Variants of a helical minibinder against D-aminopeptidase

The binder covers a patch of D-aminopeptidase made of helices and neighboring loops. Leucine, valine, methionine and proline side chains form a nonpolar surface there, with acidic and basic residues around it. The binder, 75 residues long, meets this patch with two helices.

Target sequence: MKLYMSVDMEGISGLPDDTFVDSGKRNYERGRLIMTEEANYCIAEAFNSGCTEVLVNDSHSKMNNLMVEKLHPEADLISGDVKPFSMVEGLDDTFRGALFLGYHARASTPGVMSHSMIFGVRHFYINDRPVGELGLNAYVAGYYDVPVLMVAGDDRAAKEAEELIPNVTTAAVKQTISRSAVKCLSPAKAGRLLTEKTAFALQNKDKVKPLTPPDRPVLSIEFANYGQAEWANLMPGTEIKTGTTTVQFQAKDMLEAYQAMLVMTELAMRTSFC

Starting binder sequence: HKTRRELLAEELARLERNLRRLGILRQMVADLEAAGSDADDDVRIAGAMKRFLPRYADTIEEMKARVVELRRRLA

Modelled complex:
Amino acid sequence: MKLYMSVDMEGISGLPDDTFVDSGKRNYERGRLIMTEEANYCIAEAFNSGCTEVLVNDSHSKMNNLMVEKLHPEADLISGDVKPFSMVEGLDDTFRGALFLGYHARASTPGVMSHSMIFGVRHFYINDRPVGELGLNAYVAGYYDVPVLMVAGDDRAAKEAEELIPNVTTAAVKQTISRSAVKCLSPAKAGRLLTEKTAFALQNKDKVKPLTPPDRPVLSIEFANYGQAEWANLMPGTEIKTGTTTVQFQAKDMLEAYQAMLVMTELAMRTSFC
Amino acid sequence: HKTRRELLAEELARLERNLRRLGILRQMVADLEAAGSDADDDVRIAGAMKRFLPRYADTIEEMKARVVELRRRLA
Repeated sequence: MKLYMSVDMEGISGLPDDTFVDSGKRNYERGRLIMTEEANYCIAEAFNSGCTEVLVNDSHSKMNNLMVEKLHPEADLISGDVKPFSMVEGLDDTFRGALFLGYHARASTPGVMSHSMIFGVRHFYINDRPVGELGLNAYVAGYYDVPVLMVAGDDRAAKEAEELIPNVTTAAVKQTISRSAVKCLSPAKAGRLLTEKTAFALQNKDKVKPLTPPDRPVLSIEFANYGQAEWANLMPGTEIKTGTTTVQFQAKDMLEAYQAMLVMTELAMRTSFC
Repeated sequence: HKTRRELLAEELARLERNLRRLGILRQMVADLEAAGSDADDDVRIAGAMKRFLPRYADTIEEMKARVVELRRRLA
């Protein structure tokens, strides 16, 4: 059984704010270590539970956060940027299931370090359903008929996953106090929780269905300001909804919607002021 | 309840916008590559655009031909 892991950083246990997840900030190296250790608990249990291959995709920022020399020796790693499919690079229909680790709540909702791809996004939608990175990535997995078996992060990412994916296993490794404050499980408790939840998710993998995307999804991105919308609207095929900062794109399938999202958000980042 | 003429005019406007956008984005990628920029944001957007733009490569000439035809019909 092949298992896919997308590992973000904001939802890793013990991390309260961006000083642990931004490579230019003082706690980043501590964040990398904790992220790698947390992934290793899940990787070790995946092999113990009968997985034969585990592919780990570093899914945060520059995509090079996991310490390859400290990663579980039997796992394969996708590291670095630029990757055509970003947080879900390397995912295909050969995987039995996916785990999302270190995930966080979508933009404009409560949650530790909540956001969606860039700080200028207020909401993503697929056919009018609000989604975050979690939802977009789950739809890509569903495109390949791969169920998302477990989501680990803060309590709000866990809640978001449960509302989106029937029967998903969740591991809330920290409790949101505010966008930049958490009540954390100790490292030992978080490790035990992750081990137990990984085992449970794999034991119950047949109860979780792929989150099937719409056949011709409409991607909508509501931006924080109109300048971001104008930049994103340079992408061919987009339209700004009159009177709003929302830019829409009619995709052929979920893979095109995902790539359109990547282009639109990269263009929006060129906005010189907010 | 749009007329046929109104639908054709909307198609023409959309095609013209998309052709201009394609031109702007292709020039942006070319300028970033010619400059040799290794800034992270520049590398990310150039990469993303190069992967996404080929979906239009086979249809650019068809889009241009359609614009000529629509301009003639709406003249």

Binder helix 1 lies mainly along the target's N233 to E239. Helix 2 follows the target helix that runs through E256 to R270 and reaches the loops carrying K62, D81 and P84. All structures and binding effects here are computed, and only experiments could confirm them. Each variant is a single swap in the working design, the best so far, which at first is the starting binder.

With R55K in place, the binder appears to match the working design in predicted affinity. The arginine on helix 2 rests against the target's E256 and forms a salt bridge with it. Lysine keeps the bridge, loses the packing and sits near the like charge of the target's K252. Either basic residue seems acceptable here, and R55 stays.

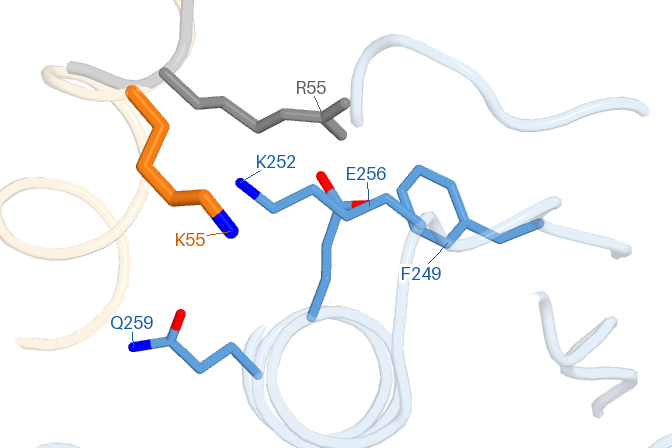
R55K beside the target's K252, E256 and Q259, with the old side chain in gray, the new one in orange and target residues in blue. In every panel, a dashed line is a polar contact in that particular model; a bond that most other predictions lack is treated as absent in the text.

In silico, the R21N variant's affinity is on par with the working design. From helix 1, R21 stretches over the target's N233, L234 and P236 and hydrogen bonds to N233 and to the backbone of N233 and T238. The shorter asparagine still touches L234 and bonds to the backbone of N233 and L234, while binder I45 loses contact with the target's R270. Backbone groups can pair with a neutral amide, which may explain the tolerance. R21 is kept.

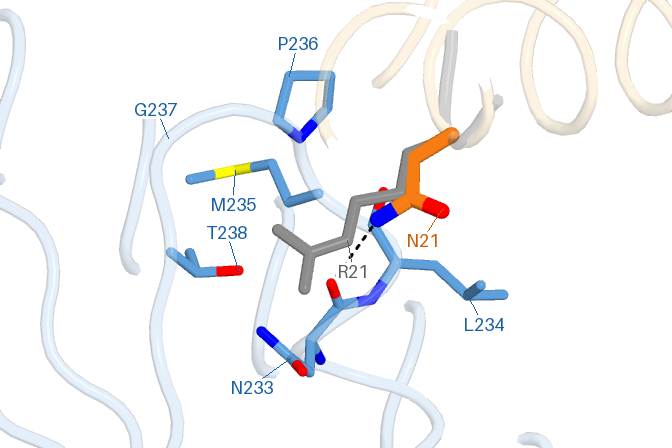
R21N with the target segment from N233 to T238.

If the binder is given R51Y, it is expected to bind the target far better. Both side chains reach from helix 2 to the target's P84, and in the variant binder A48 also meets the target's V263. An aromatic ring offers proline a broad, rigid face, so it probably suits this spot better than a flexible, charged arginine does. R51Y enters the working design.

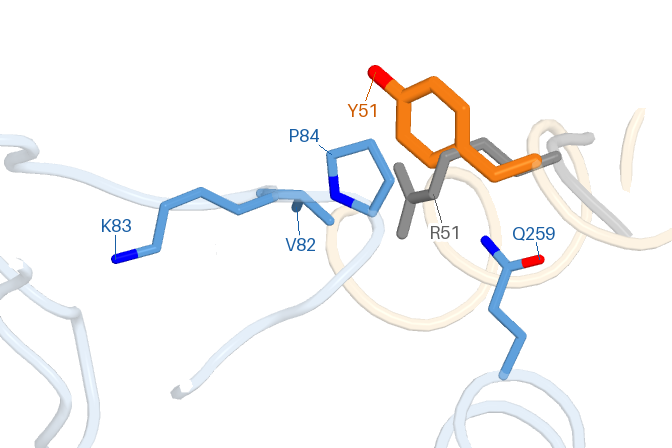
R51Y with the target's V82, K83, P84 and Q259.

Our model suggests that R17K does not affect recognition of the target. Arginine and lysine each form a salt bridge from helix 1 to the target's E239, so the shape of the charged group seems unimportant. Nearby, binder R21 gains a hydrogen bond to the target's N233, and binder L25 comes off the target's P236. The working design keeps R17.

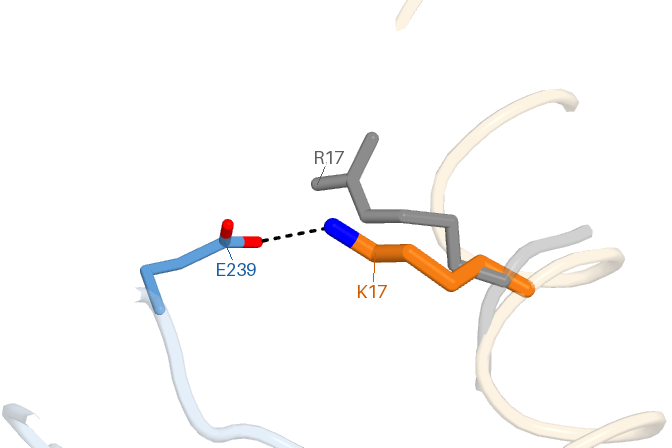
R17K with the target's E239.

When G47Y is introduced, the predicted strength of the complex is no different. Glycine on helix 2 only grazes the target's V82, whereas tyrosine lies against it. Other contacts shift both ways: binder I24 and R44 gain the target's L234 and V82, for example, while binder A48 loses V263 and binder F52 and R55 lose Q259. Gains and losses may cancel, and the swap is dropped.

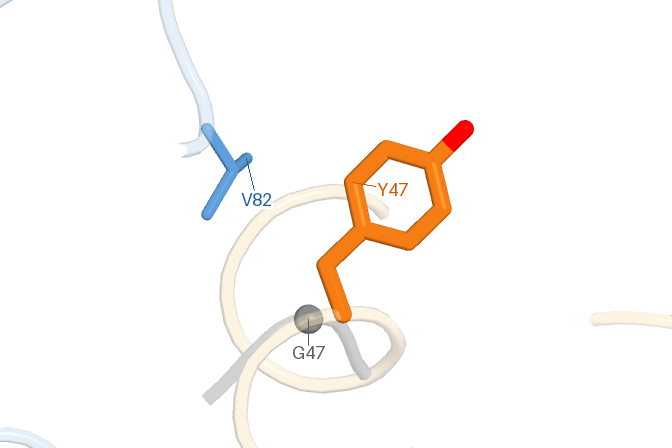
G47Y with the target's V82.

With R44W in place, the modelled binder appears to underperform the working design. R44 on helix 2 forms a salt bridge with the target's D81 and leans on E266. Tryptophan hydrogen bonds to D81 and spreads across V82, L262 and E266. Elsewhere, binder I24 gains the target's L234 and binder A48 loses V263. The added surface apparently cannot make up for removing a positive charge between acidic residues, so R44 remains.

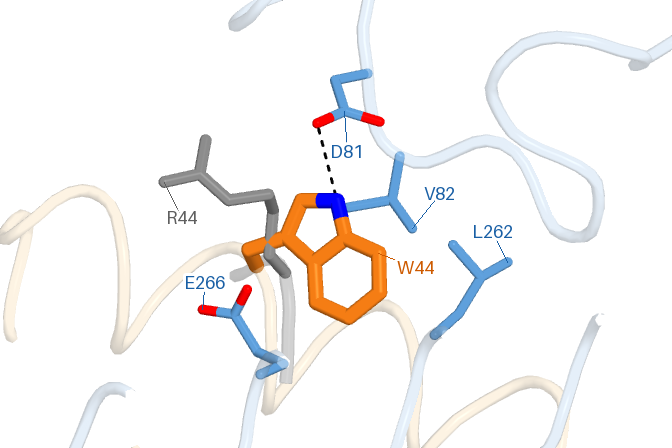
R44W among the target's D81, V82, L262 and E266.

The computed affinity of the G47A variant is level with the working design. Alanine's methyl group reaches the target's V82, which glycine hardly touches, and binder A48 again loses the target's V263. With neither a small nor a large side chain helping, there seems little to gain by reaching V82 from here. G47 stays.

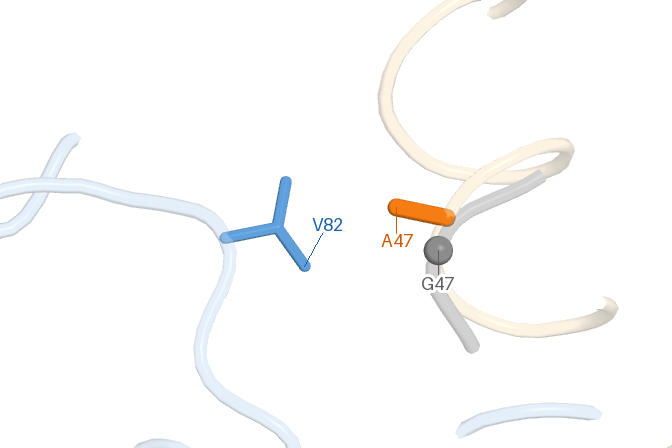
G47A with the target's V82.

If the binder is given Y51E, it is predicted to bind the target worse. Glutamate still contacts the target's P84, and binder L25 loses its contact with P236. Arginine, tyrosine and glutamate all reach P84, yet both charged residues rank below tyrosine, which suggests that the kind of surface laid against the proline is what counts. Y51 is retained.

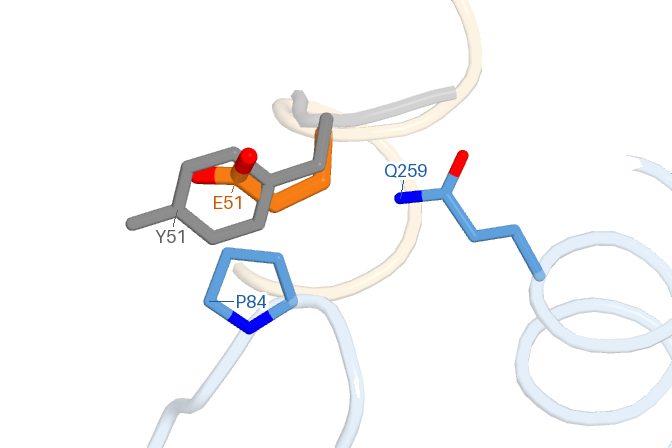
Y51E with the target's P84 and Q259.

Our model suggests that R21N, now made alongside Y51, leaves recognition of the target unchanged. Asparagine gives up arginine's hydrogen bond to the target's T238 backbone and its packing against N233 and P236, and binder L25 also leaves P236. As before, it holds the N233 backbone bond and the L234 contact, which may be enough. The working design continues with R21.

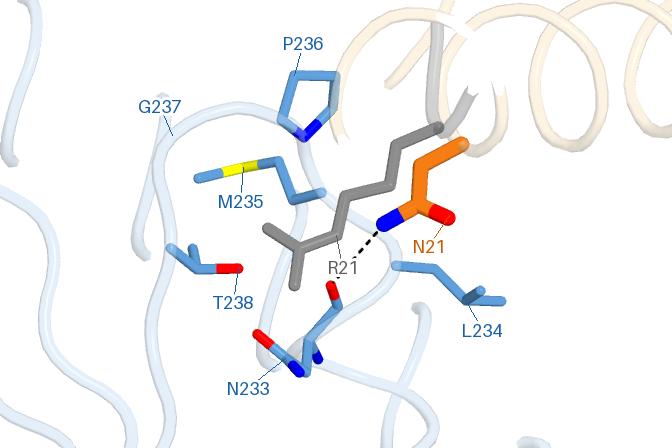
R21N beside the target's N233, L234, P236 and T238.

When N18Q is introduced, the modelled complex is weaker. N18 on helix 1 sits against the target's P236 and hydrogen bonds to the backbone of G237. Glutamine does neither and merely brushes G237, and binder R21 loses its contact with P236 too. The amide group is the same, so the extra methylene probably carries it out of bonding position. N18 stays.

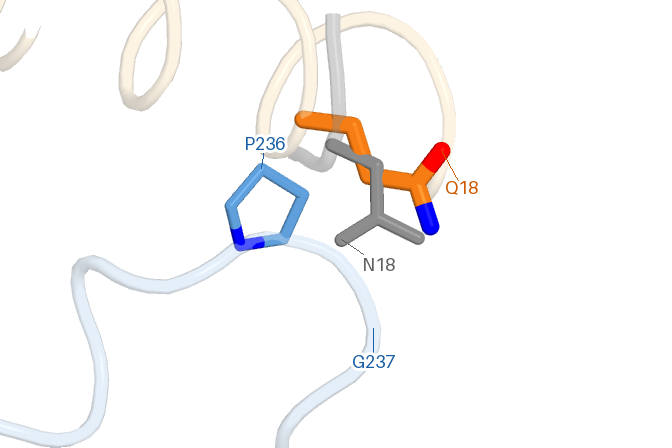
N18Q with the target's P236 and G237.

With R44K in place, the binder is predicted to match the working design. Lysine preserves the salt bridge to the target's D81 and the contact with E266, and adds a hydrogen bond to the S61 backbone. Binder L25 loses the target's P236. Set beside the tryptophan variant, this points to positive charge as the useful feature at position 44. The swap is not carried forward.

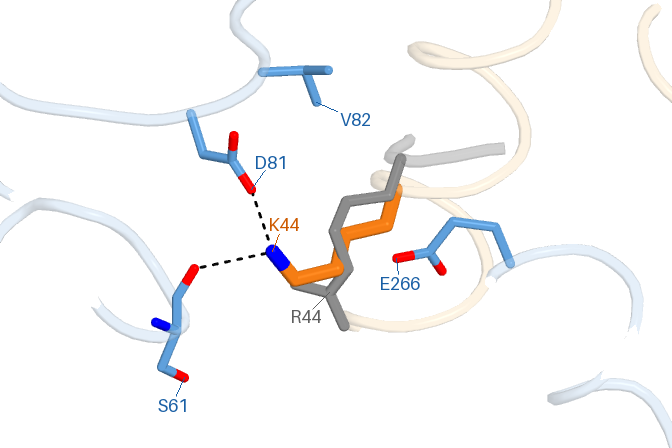
R44K among the target's S61, D81, V82 and E266.

In silico, the R21A variant's affinity declines relative to the working design. Alanine touches only the target's P236, losing the backbone hydrogen bonds to N233 and T238 and the packing against N233 and L234. Since asparagine is tolerated, the missing charge is an unlikely cause. The position more probably needs a side chain that can bond to the backbone and reach L234. R21 is kept.

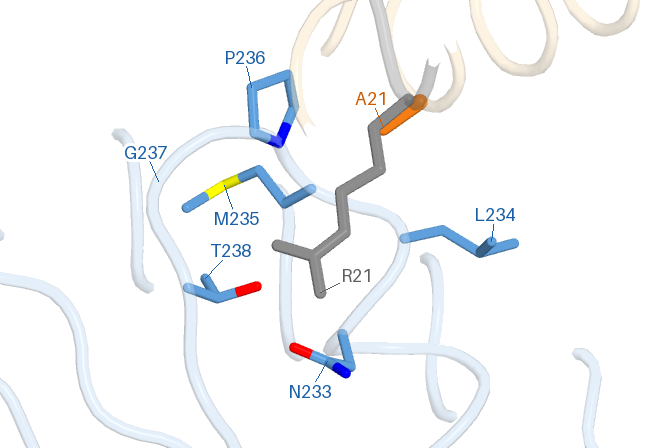
R21A with the target segment from N233 to T238.

If the binder is given M28R, it is expected to bind the target far worse. M28 on helix 1 rests on the target's L267. The variant cannot be placed reliably on the target, so there are no new contacts to interpret. One plausible cause is the cost of pressing a charged group against a leucine, away from water. M28 remains.

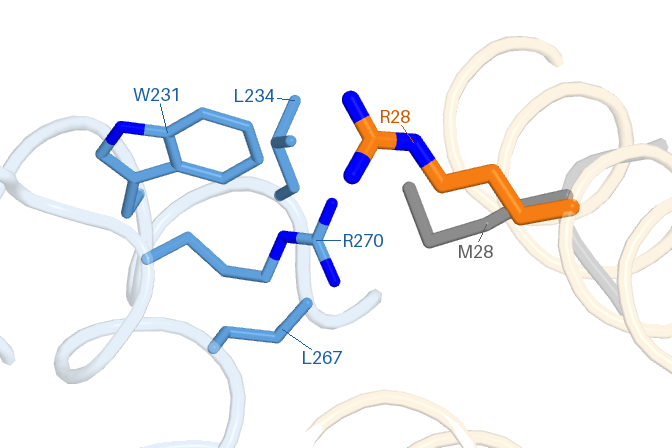
M28R with the target's W231, L234, L267 and R270.

Our model suggests that R14A makes no real difference to recognition of the target. R14 on helix 1 only skims the target's E239, and alanine makes no lasting contact at all. Binder L25 loses the target's P236 without evident cost. Position 14 looks peripheral, and the working design is unchanged.

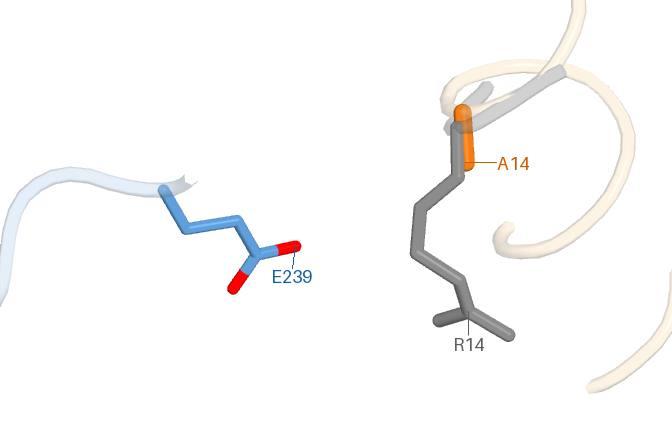
R14A with the target's E239.

When L22V is introduced, the predicted complex is far tighter. Leucine and valine both reach from helix 1 to the target's P236, and the differences lie elsewhere. Binder A48, F52 and R55 gain contacts with the target's L262, F249 and L255, respectively. Binder L25 loses the target's L234 and L267, and R55 loses its salt bridge to E256. The shorter side chain may let helix 2 settle more snugly, though these mixed changes do not clearly explain so large a gain. L22V joins the working design.

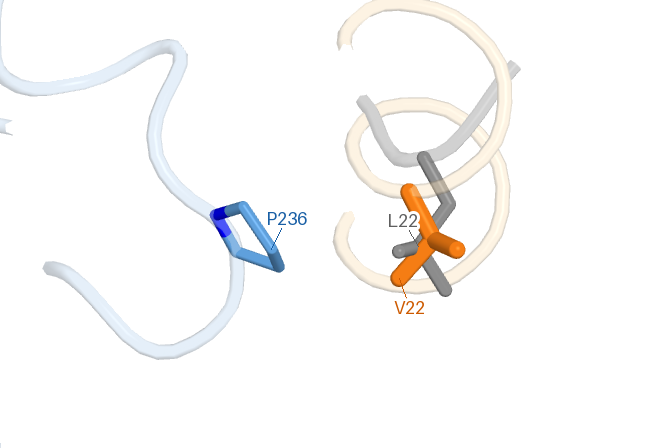
L22V with the target's P236.

With F52I in place, the modelled binder appears to fall far short of the working design. F52 on helix 2 fills a hollow lined by the target's M235, F249, Q259, A260 and V263. Isoleucine keeps Q259 and V263 but trades the others for P84 and L262. Binder M28 loses the target's L267 and binder A48 loses L262 and V263, although binder I24 and L25 pick up L234. A short, branched side chain probably cannot fill the space that the ring occupies. F52 stays.

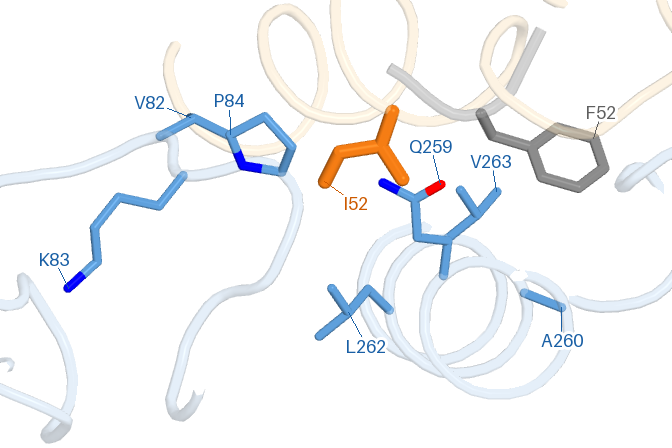
F52I among the target's P84, Q259, A260, L262 and V263.

In silico, the Y51F variant's affinity is on par with the working design. Y51 by now lies along the target's V82, K83 and P84, and phenylalanine covers the same residues. The hydroxyl therefore seems dispensable, leaving the ring as the likely source of the benefit at this position. Y51 is retained.

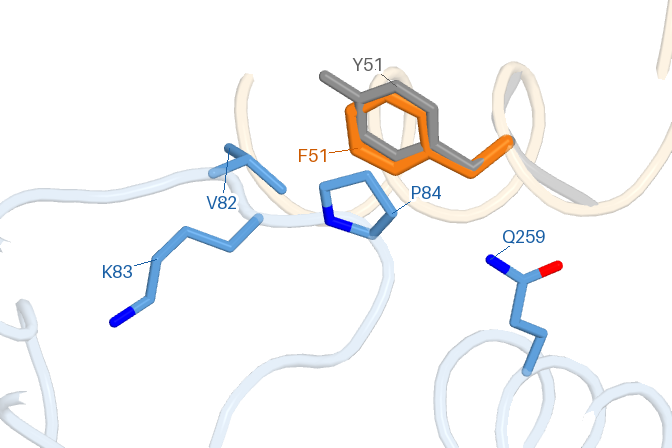
Y51F with the target's V82, K83, P84 and Q259.

The best design overall is L22V/R51Y. It is predicted to bind far better than the starting binder, and its interface is modelled with confidence.

Final binder sequence: HKTRRELLAEELARLERNLRRVGILRQMVADLEAAGSDADDDVRIAGAMKYFLPRYADTIEEMKARVVELRRRLA

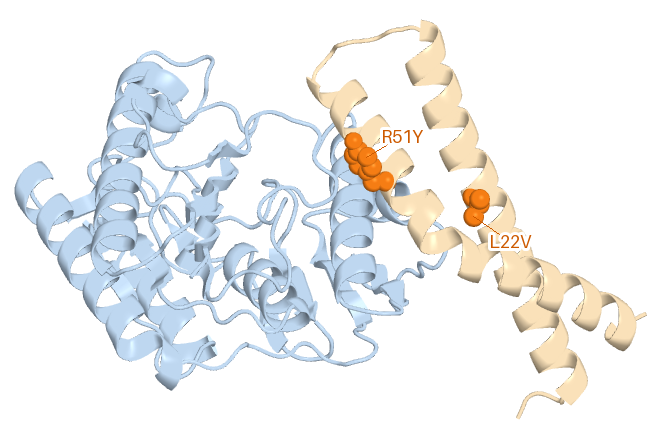
The whole final complex, with the target in pale blue, the binder in pale orange and the side chains from L22V/R51Y as orange spheres.

The predictions favor a binder that covers the target's nonpolar surface with well-fitted side chains. On helix 2, that means phenylalanine at 52 for the hollow around the target's M235, F249 and V263, and tyrosine or phenylalanine at 51 against P84. On helix 1, it means a compact valine at 22 beside the target's P236 and a nonpolar methionine at 28 on L267.

Around this core, they favor asparagine at binder position 18 for the target's G237 backbone, arginine or asparagine at 21 for the N233 backbone, and arginine or lysine at 44 near D81 and E266. Binder positions 14, 17, 47 and 55 tolerate the swaps tried, although only basic residues are compared at 17 and 55. The models argue most strongly against arginine at 28, isoleucine at 52, leucine at 22 and arginine at 51. They also disfavor glutamate at 51, glutamine at 18, alanine at 21 and tryptophan at 44.